An antibody Fv against a DUF1905 domain-containing protein

The starting design is an antibody Fv that sits across the strands of a DUF1905 domain-containing protein from the Terrabacteria group, with its light chain reaching a neighbouring helix. No binding was measured; all structures and outcomes here are computed predictions.

Target: MHIVFDGEIIFWRGPAPWYFVTVPEVESREIKAISNVVTYGWGVIPVRVRIGDTEWKTSLFPKDDRYLVPIKADIRKAEQLEEGDEVTVELEIQE

Starting design: VH: QVQLQESGPGLVKPSQTLSLTCTVSAYSIDILAYWNWIRQHPGKGLEWIGYILVDGYTYYNPSLKSRVTISRDTSKNQFSLKLSSVTAADTAVYYCAREDIFDDDMSWGQGTTLTVSS VL: DIQMTQSPSSLSASVGDRVTITCRASQNLQFHVAWYQQKPGKVPKPLIYSASNLESGVPSRFSGSGSGTDFTLTISSLQPEDVATYFCHQDFSWEDTFGAGTKLELK

Predicted structure:
Amino acid sequence: MHIVFDGEIIFWRGPAPWYFVTVPEVESREIKAISNVVTYGWGVIPVRVRIGDTEWKTSLFPKDDRYLVPIKADIRKAEQLEEGDEVTVELEIQE
Amino acid sequence: QVQLQESGPGLVKPSQTLSLTCTVSAYSIDILAYWNWIRQHPGKGLEWIGYILVDGYTYYNPSLKSRVTISRDTSKNQFSLKLSSVTAADTAVYYCAREDIFDDDMSWGQGTTLTVSS
Amino acid sequence: DIQMTQSPSSLSASVGDRVTITCRASQNLQFHVAWYQQKPGKVPKPLIYSASNLESGVPSRFSGSGSGTDFTLTISSLQPEDVATYFCHQDFSWEDTFGAGTKLELK
Repeated sequence: MHIVFDGEIIFWRGPAPWYFVTVPEVESREIKAISNVVTYGWGVIPVRVRIGDTEWKTSLFPKDDRYLVPIKADIRKAEQLEEGDEVTVELEIQE
Repeated sequence: QVQLQESGPGLVKPSQTLSLTCTVSAYSIDILAYWNWIRQHPGKGLEWIGYILVDGYTYYNPSLKSRVTISRDTSKNQFSLKLSSVTAADTAVYYCAREDIFDDDMSWGQGTTLTVSS
Repeated sequence: DIQMTQSPSSLSASVGDRVTITCRASQNLQFHVAWYQQKPGKVPKPLIYSASNLESGVPSRFSGSGSGTDFTLTISSLQPEDVATYFCHQDFSWEDTFGAGTKLELK
């Protein structure tokens, strides 16, 4: 399954502070609907992600009926990304 | 700092199911991470077996998938490996490891030797 | 499944030598390769992440390079404590894969 969306890089000051992009509501519901076989309800979802020329493996985190995409430090360095930047995100979910 | 300790029978007969447990301390298995099993055959390299996530999602090495089950027990802060139908080829040092989702940092257990012998 | 071909399988070198160990992937991994050091009877210790970034506390004589399919671990001046087996590792695909290892010994 492939999902493409635009989003802003945020720095979340939760219990594990990190950089994320929020998956929009519609795309989050589509991801949840396809992945329900793997997890019950809103679970953690392994994905491949692409921003710009860089592709990597991570997991989506559920929060407030959406998914968050964590952006690793080496990805932010490679794509010169900072908090507040608008990015196009491509997700691939293994079924 | 997370600490992981493998435990198991040490010796298993062919065709039986090996069962190993990783006990985690100073860290909760309910915190998001990849909870891995990895093995190393005598005098050889490392072979990744699979992982379990906090919500019970598992993913296994395709070469072992038909024989592997990884499970978790939150009340004991443990996760476990079962490998069915073992042969001498399954003799290895078995490690459990925590892999951080955000920065890929790995914390390894001490390893436990499992021998398959008739 | 991604194949990681590590060479050489073993290597003897003298203190002070420059040591080079290579890892070739069957697919483009971009920069998603790590290097591990394993001393006899010990657990693997991370050295390099993301092809070229030195892990904290690792001596500066270690370096990593490469991208795509060809990756190299270099020890600029071998020390006696560097006797170990070295593994490359990829986590780009859905499953993790390790190289078979390179055993480094002193002459």

Binder residues carry H: or L: for the heavy or light chain, and target residues have no prefix. Numbering is sequential along each chain.

The heavy chain covers a largely nonpolar surface, with CDR-H2 on Val44 and Pro46 and CDR-H3 on Trp18, Phe20, Phe61 and Pro70. CDR-L1 lies between the Thr54 strand and the Asp74 helix, while CDR-L3 meets Arg48 and Lys57. Each variant is built on and compared with the incumbent, the best design so far.

With H:L32V and L:F31V, the binder is predicted to fall far short of the starting design. The variant has no reliable placement on the target. In the incumbent, H:Leu32 rests on Val44 and Phe61, and L:Phe31 lies against Thr54 and the helix residues Asp74, Ile75 and Ala78. Valine is shorter than both and may leave either patch underfilled.

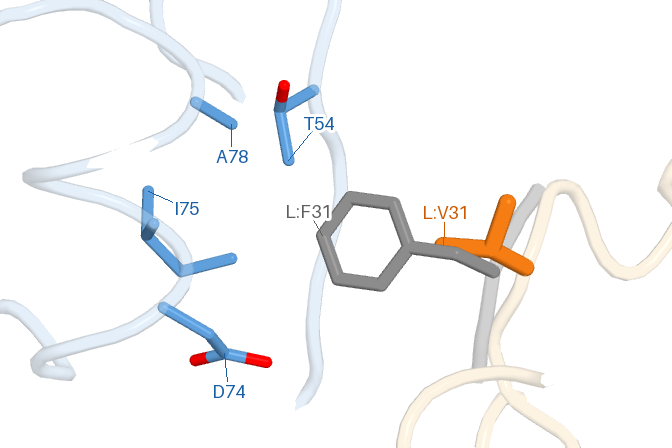
L:F31V beside Thr54, Asp74, Ile75 and Ala78, with the old side chain gray, the new one orange and target residues blue. These views use one predicted model apiece and draw its polar contacts as dashes; the text counts only contacts that most of the models share.

Here H:Y51F and L:S93V sharply lower predicted binding. No dependable pose emerges. H:Tyr51 in CDR-H2 only grazes Pro46, and L:Ser93 in CDR-L3 hydrogen-bonds to Lys57 through its backbone. Both mutations remove a hydroxyl, and branched valine might distort the loop, but the contacts do not settle the cause.

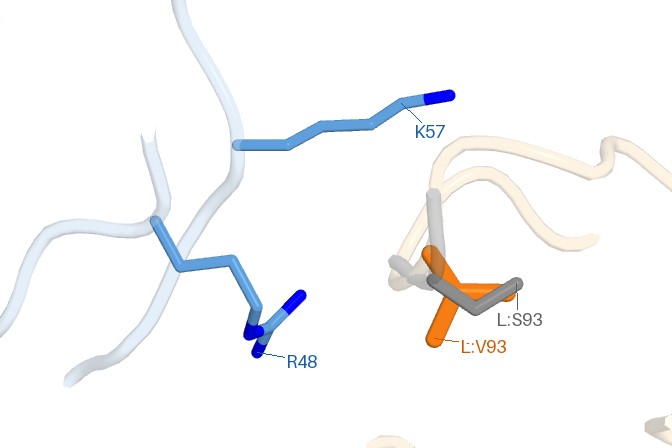
L:S93V near Arg48 and Lys57.

The outcome of H:F102L, L:W94F and L:D96E is a predicted gain in binding, and all three are carried forward. H:Leu102 keeps Trp18 and Pro70 but gives up Phe20 and Phe61. L:Phe94 stays on Pro46, Val47 and Arg48, leaving Glu92 and Ile93 and reaching Lys57. The longer L:Glu96 preserves the salt bridge to that lysine, which also gains a hydrogen bond from H:Tyr51 and packing from H:Tyr34. Closer enclosure of Lys57 may outweigh the lost hydrogen bonds to Ser59 and Gln94, though no single mutation can be credited.

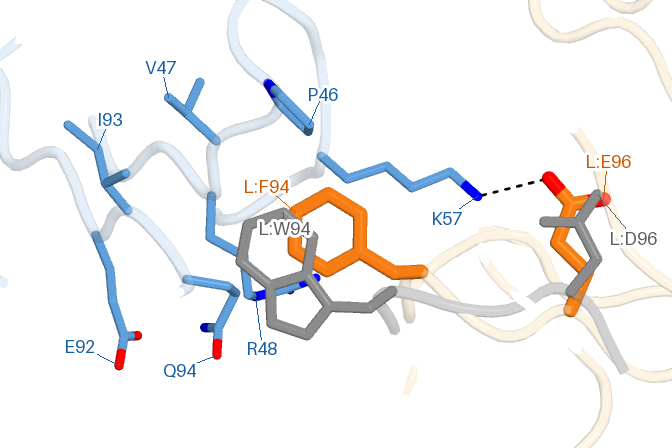
L:W94F and L:D96E with Pro46, Val47, Arg48, Lys57 and Gln94.

The modelled binding of the H:Y51L, L:F31Y variant is far below the incumbent's. Its position on the target is uncertain. Leucine cannot make H:Tyr51's hydrogen bond to Lys57, and tyrosine adds a hydroxyl where L:Phe31 fits against the helix. Either could be costly.

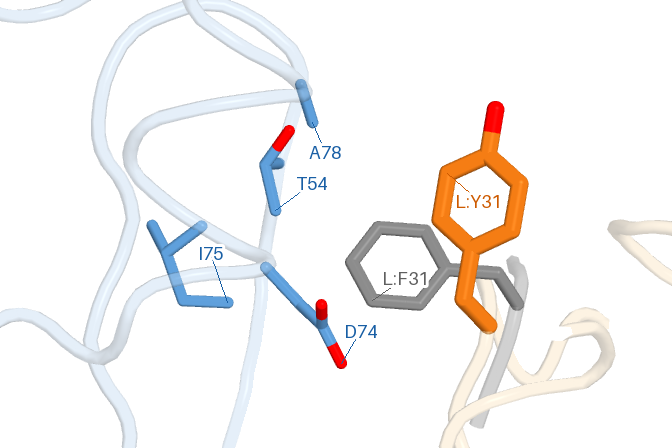
L:F31Y, laid onto the earlier design's pose, beside Thr54, Asp74, Ile75 and Ala78.

Carrying H:D103V, L:F92R and L:F94Y, the binder is expected to attach much less firmly. It finds no convincing pose. H:Asp103 has only a glancing contact with Lys72, but L:Phe92 lies on Arg48 and Glu55, where arginine could be repelled by Arg48. Tyrosine at L:94 also brings a polar group toward the nonpolar Pro46 and Val47.

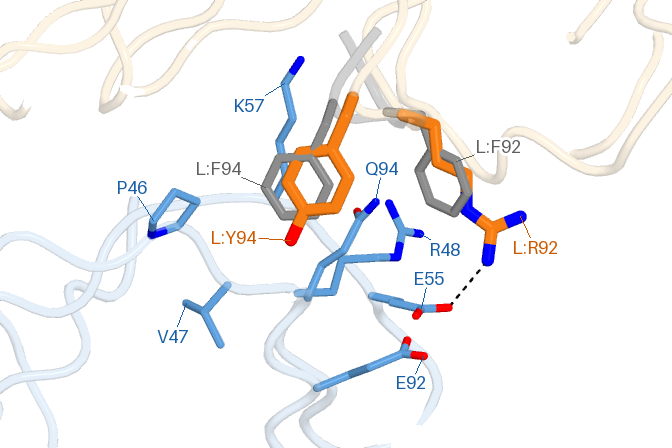
L:F94Y and L:F92R with Pro46, Val47, Arg48, Glu55 and Lys57.

Under H:Y57F, H:L102I and L:F92V, interaction with the target is predicted to be strongly disfavoured. The complex is not modelled reliably. H:Tyr57, on Val37 and Pro46, loses its hydroxyl, and H:Leu102, on Trp18 and Pro70, changes its branching. Valine at L:92 removes a flat ring from Arg48 and Glu55, the largest change in shape, though not necessarily the cause.

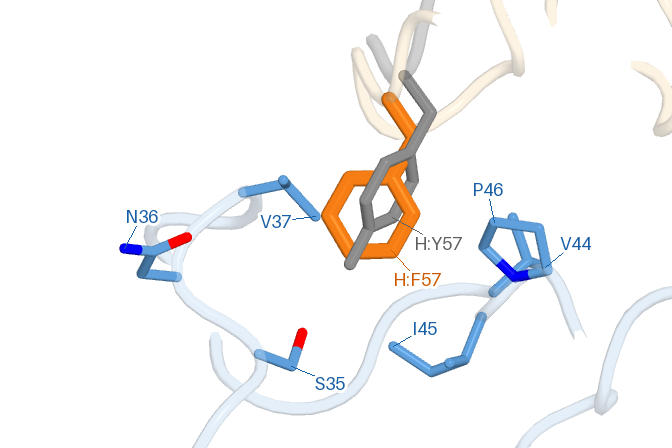
H:Y57F near Asn36, Val37, Ile45 and Pro46.

With H:Y57I, H:D104Q and L:F94L, the binder is predicted to underperform the incumbent by a wide margin. No trustworthy pose results. Aromatic rings disappear from both H:57 and L:94, which flank Pro46. Neutral glutamine would relieve H:Asp104's closeness to the like-charged Asp74, but it forfeits the salt bridge to Lys72.

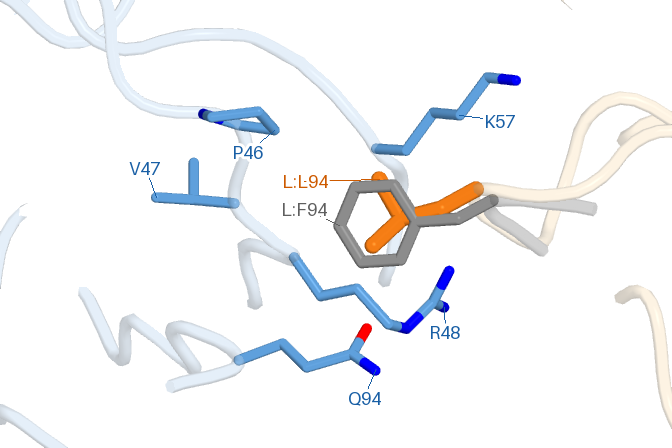
L:F94L with Pro46, Val47, Arg48, Lys57 and Gln94.

Here L:F31Y and L:F94W greatly reduce computed binding. The binder's placement is unresolved. Both mutations enlarge a ring already in contact, at the helix and at the Pro46 strand respectively. Tryptophan fits L:94 in the starting design, so its bulk alone is an unlikely explanation.

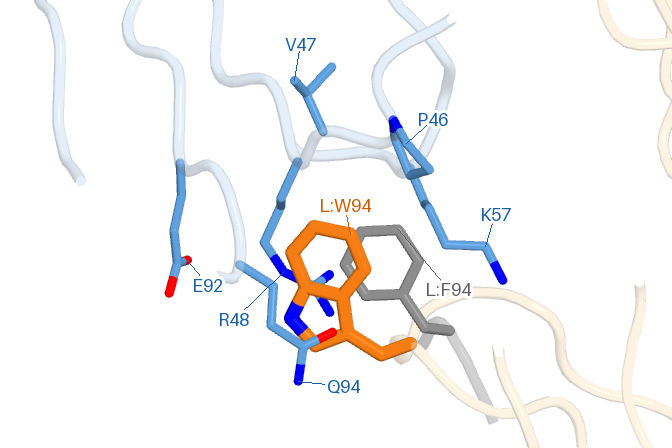
L:F94W with Pro46, Val47, Arg48, Lys57 and Glu92.

The outcome of L:F31D and L:S93Q is a large predicted loss of binding. The variant lacks a credible pose. Aspartate replaces a ring resting on Ile75 and Ala78 with a short acid near Asp74, plausibly losing packing while adding repulsion. Glutamine could keep L:Ser93's backbone bond to Lys57 but needs more room.

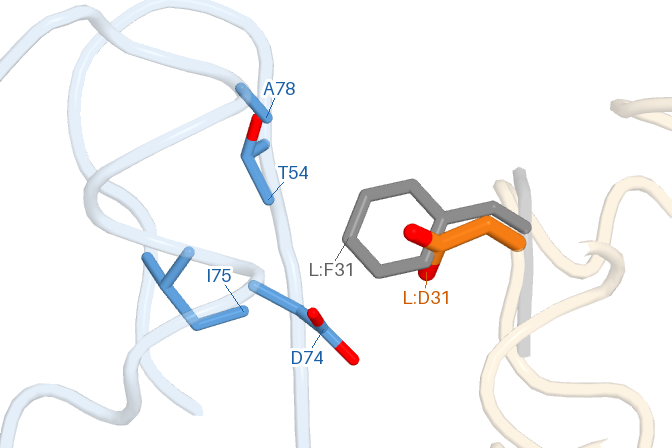
L:F31D, laid onto the earlier design's pose, beside Thr54, Asp74, Ile75 and Ala78.

The H:G56Q, L:F94P variant's predicted binding trails the incumbent's. Glutamine reaches Val38 and Thr39 from a CDR-H2 position with no lasting contact before. L:Pro94 makes a backbone hydrogen bond to Lys57 but loses the ring's packing along Pro46, Val47 and Arg48. H:Tyr34, H:Val54 and H:Asp55 also lose contacts, so the new ones apparently fail to compensate.

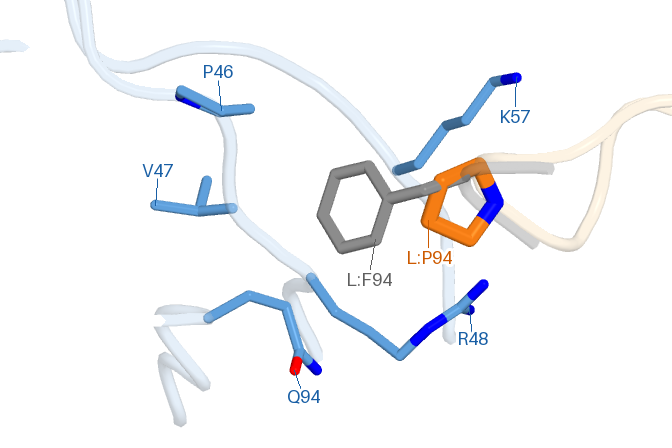
L:F94P with Pro46, Val47, Arg48, Lys57 and Gln94.

Carrying H:L102V, L:N53R and L:F94W, the binder is expected to hold the target far less firmly. H:Val102 retains Trp18 but no longer reaches Pro70. In CDR-L2, L:Asn53's hydrogen bond to Asp74 gives way to an arginine close to the like-charged Lys77. L:Trp94 still covers the Pro46 strand and hydrogen-bonds to Gln94 and, through its backbone, to Lys57, yet H:Tyr34 and H:Tyr51 release that lysine. Any of these setbacks could contribute.

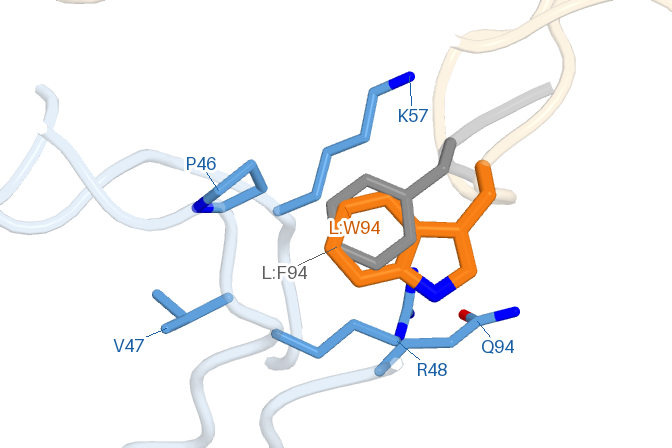
L:F94W with Pro46, Val47, Arg48, Lys57 and Gln94.

Under H:L102F and L:Y49K, the modelled interaction is favoured, and this variant becomes the incumbent. H:Phe102 adds Phe61 to Trp18 and Pro70, and H:Asp104 now also packs against its salt-bridge partner Lys72. The framework residue L:Tyr49 rests on Asp74, whereas lysine only brushes it. Its positive charge may still suit that acidic neighbourhood, although no salt bridge appears.

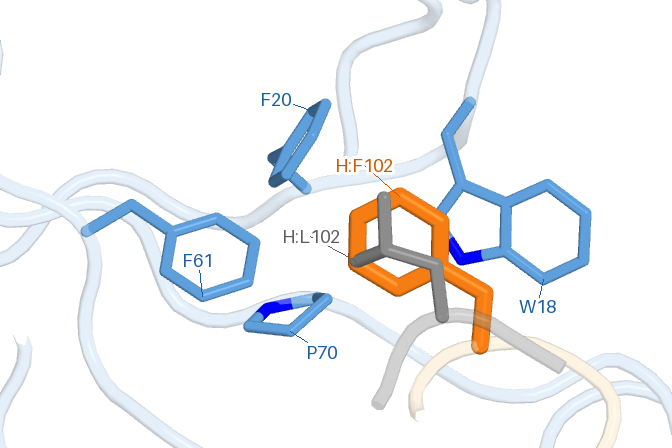
H:L102F among Trp18, Phe20, Phe61 and Pro70.

With H:D55S and H:F102L, the binder is predicted to outperform the incumbent, and both mutations are kept. H:Ser55 preserves the aspartate's packing on Val44 and hydrogen bond to its backbone, perhaps at a lower cost of shedding water, since it is uncharged. H:Leu102 this time reaches Phe61 as well as Trp18 and Pro70. H:Ile101 settles onto Ser59 and Phe61, and H:Leu32 onto Pro15. Improved variants have now carried both leucine and phenylalanine at H:102, suggesting that either serves.

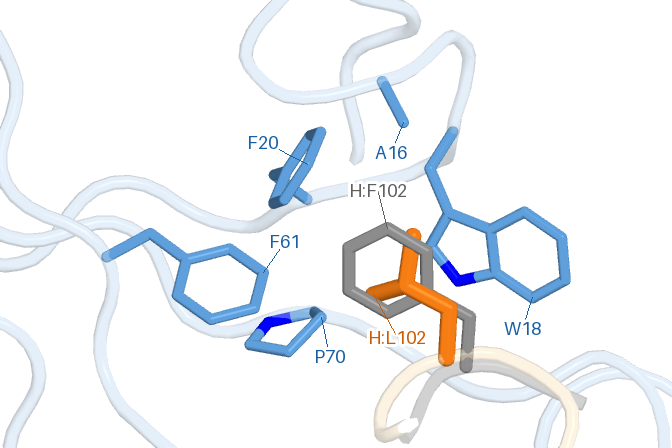
H:F102L among Ala16, Trp18, Phe20, Phe61 and Pro70.

Here H:Y34G and L:F31Y lower predicted binding. Glycine removes the CDR-H1 ring that lies against Lys57, and H:Tyr51's hydrogen bond to the lysine goes too. L:Tyr31 keeps Thr54 and Ala78 but loses Asp74 and Ile75. Every variant with this tyrosine falls behind, hinting at a poor fit, though it is never tested alone.

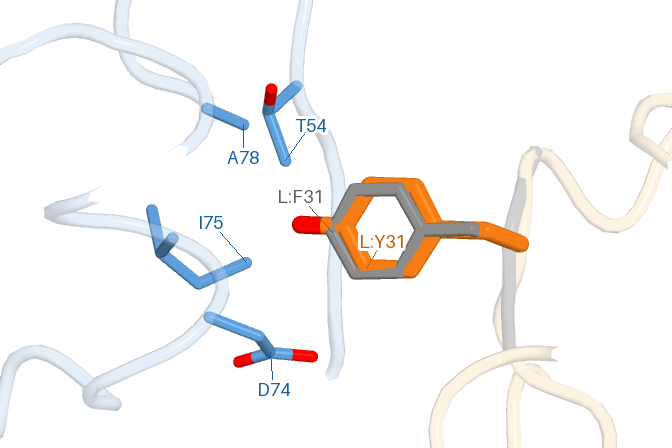
L:F31Y beside Thr54, Asp74, Ile75 and Ala78.

The outcome of H:Y57F and L:F94I is a loss of computed binding. H:Phe57 stays on Ile45 and Pro46 and adds Val44, but cannot make the tyrosine's hydrogen bond to the Asn36 backbone. L:Ile94 touches Lys57 and Gln94 while abandoning Pro46, Val47 and Arg48. H:Tyr34 gains hydrogen bonds to Thr58 and Ser59, which seem not to offset these losses or that of H:Tyr51's bond to Lys57.

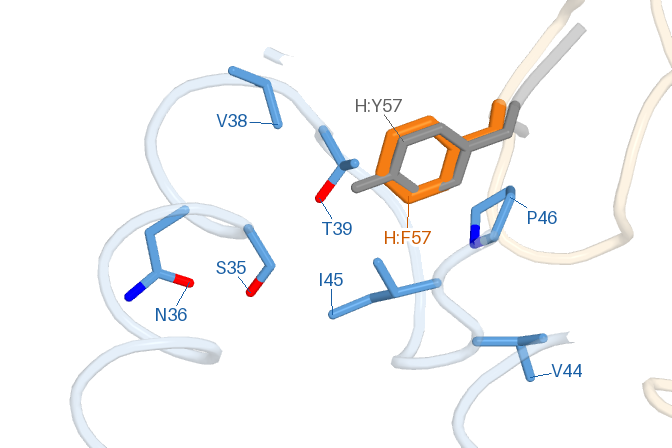
H:Y57F near Asn36, Val44, Ile45 and Pro46.

The best design overall carries H:D55S, H:F102L, L:Y49K, L:W94F and L:D96E. It is predicted to bind far better than the starting design, and its interface is modelled with confidence.

Final design: VH: QVQLQESGPGLVKPSQTLSLTCTVSAYSIDILAYWNWIRQHPGKGLEWIGYILVSGYTYYNPSLKSRVTISRDTSKNQFSLKLSSVTAADTAVYYCAREDILDDDMSWGQGTTLTVSS VL: DIQMTQSPSSLSASVGDRVTITCRASQNLQFHVAWYQQKPGKVPKPLIKSASNLESGVPSRFSGSGSGTDFTLTISSLQPEDVATYFCHQDFSFEETFGAGTKLELK

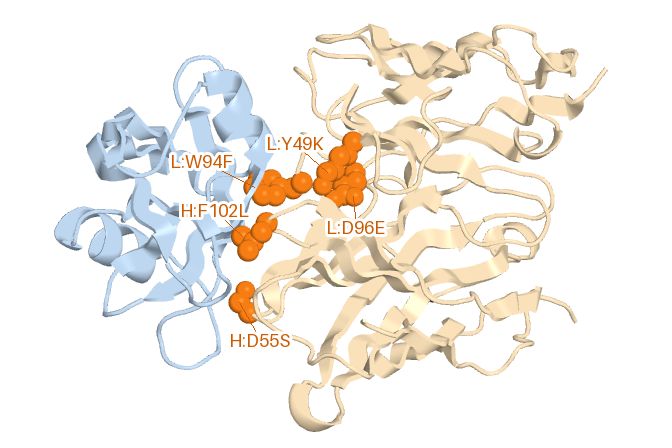
The whole final complex, with the target pale blue, the binder pale orange and side chains that differ from the start as orange spheres.

Mutations always come in groups here, so preferences at single positions are inferences. The predictions favour enclosing Lys57 with an acid at L:96, a hydrogen-bonding tyrosine at H:51, a ring at H:34 and the backbone of L:Ser93. They favour phenylalanine at L:31 against the helix, at L:92 on Arg48 and Glu55, and at L:94 along Pro46 to Arg48. The patch of Trp18, Phe61 and Pro70 suits leucine or phenylalanine at H:102, with H:Leu32 and H:Ile101 alongside.

Around these, the favoured polar contacts are a small neutral serine at H:55 for the Val44 backbone, tyrosine at H:57 for the Asn36 backbone, aspartate at H:104 for Lys72, and L:Ser50 and L:Asn53 for Asp74. The predictions argue against shrinking the interface rings at L:31, L:92 and L:94, adding a hydroxyl at L:31, disturbing the group around Lys57, and placing like charges beside Arg48 or Lys77, or an acid at L:31 beside Asp74.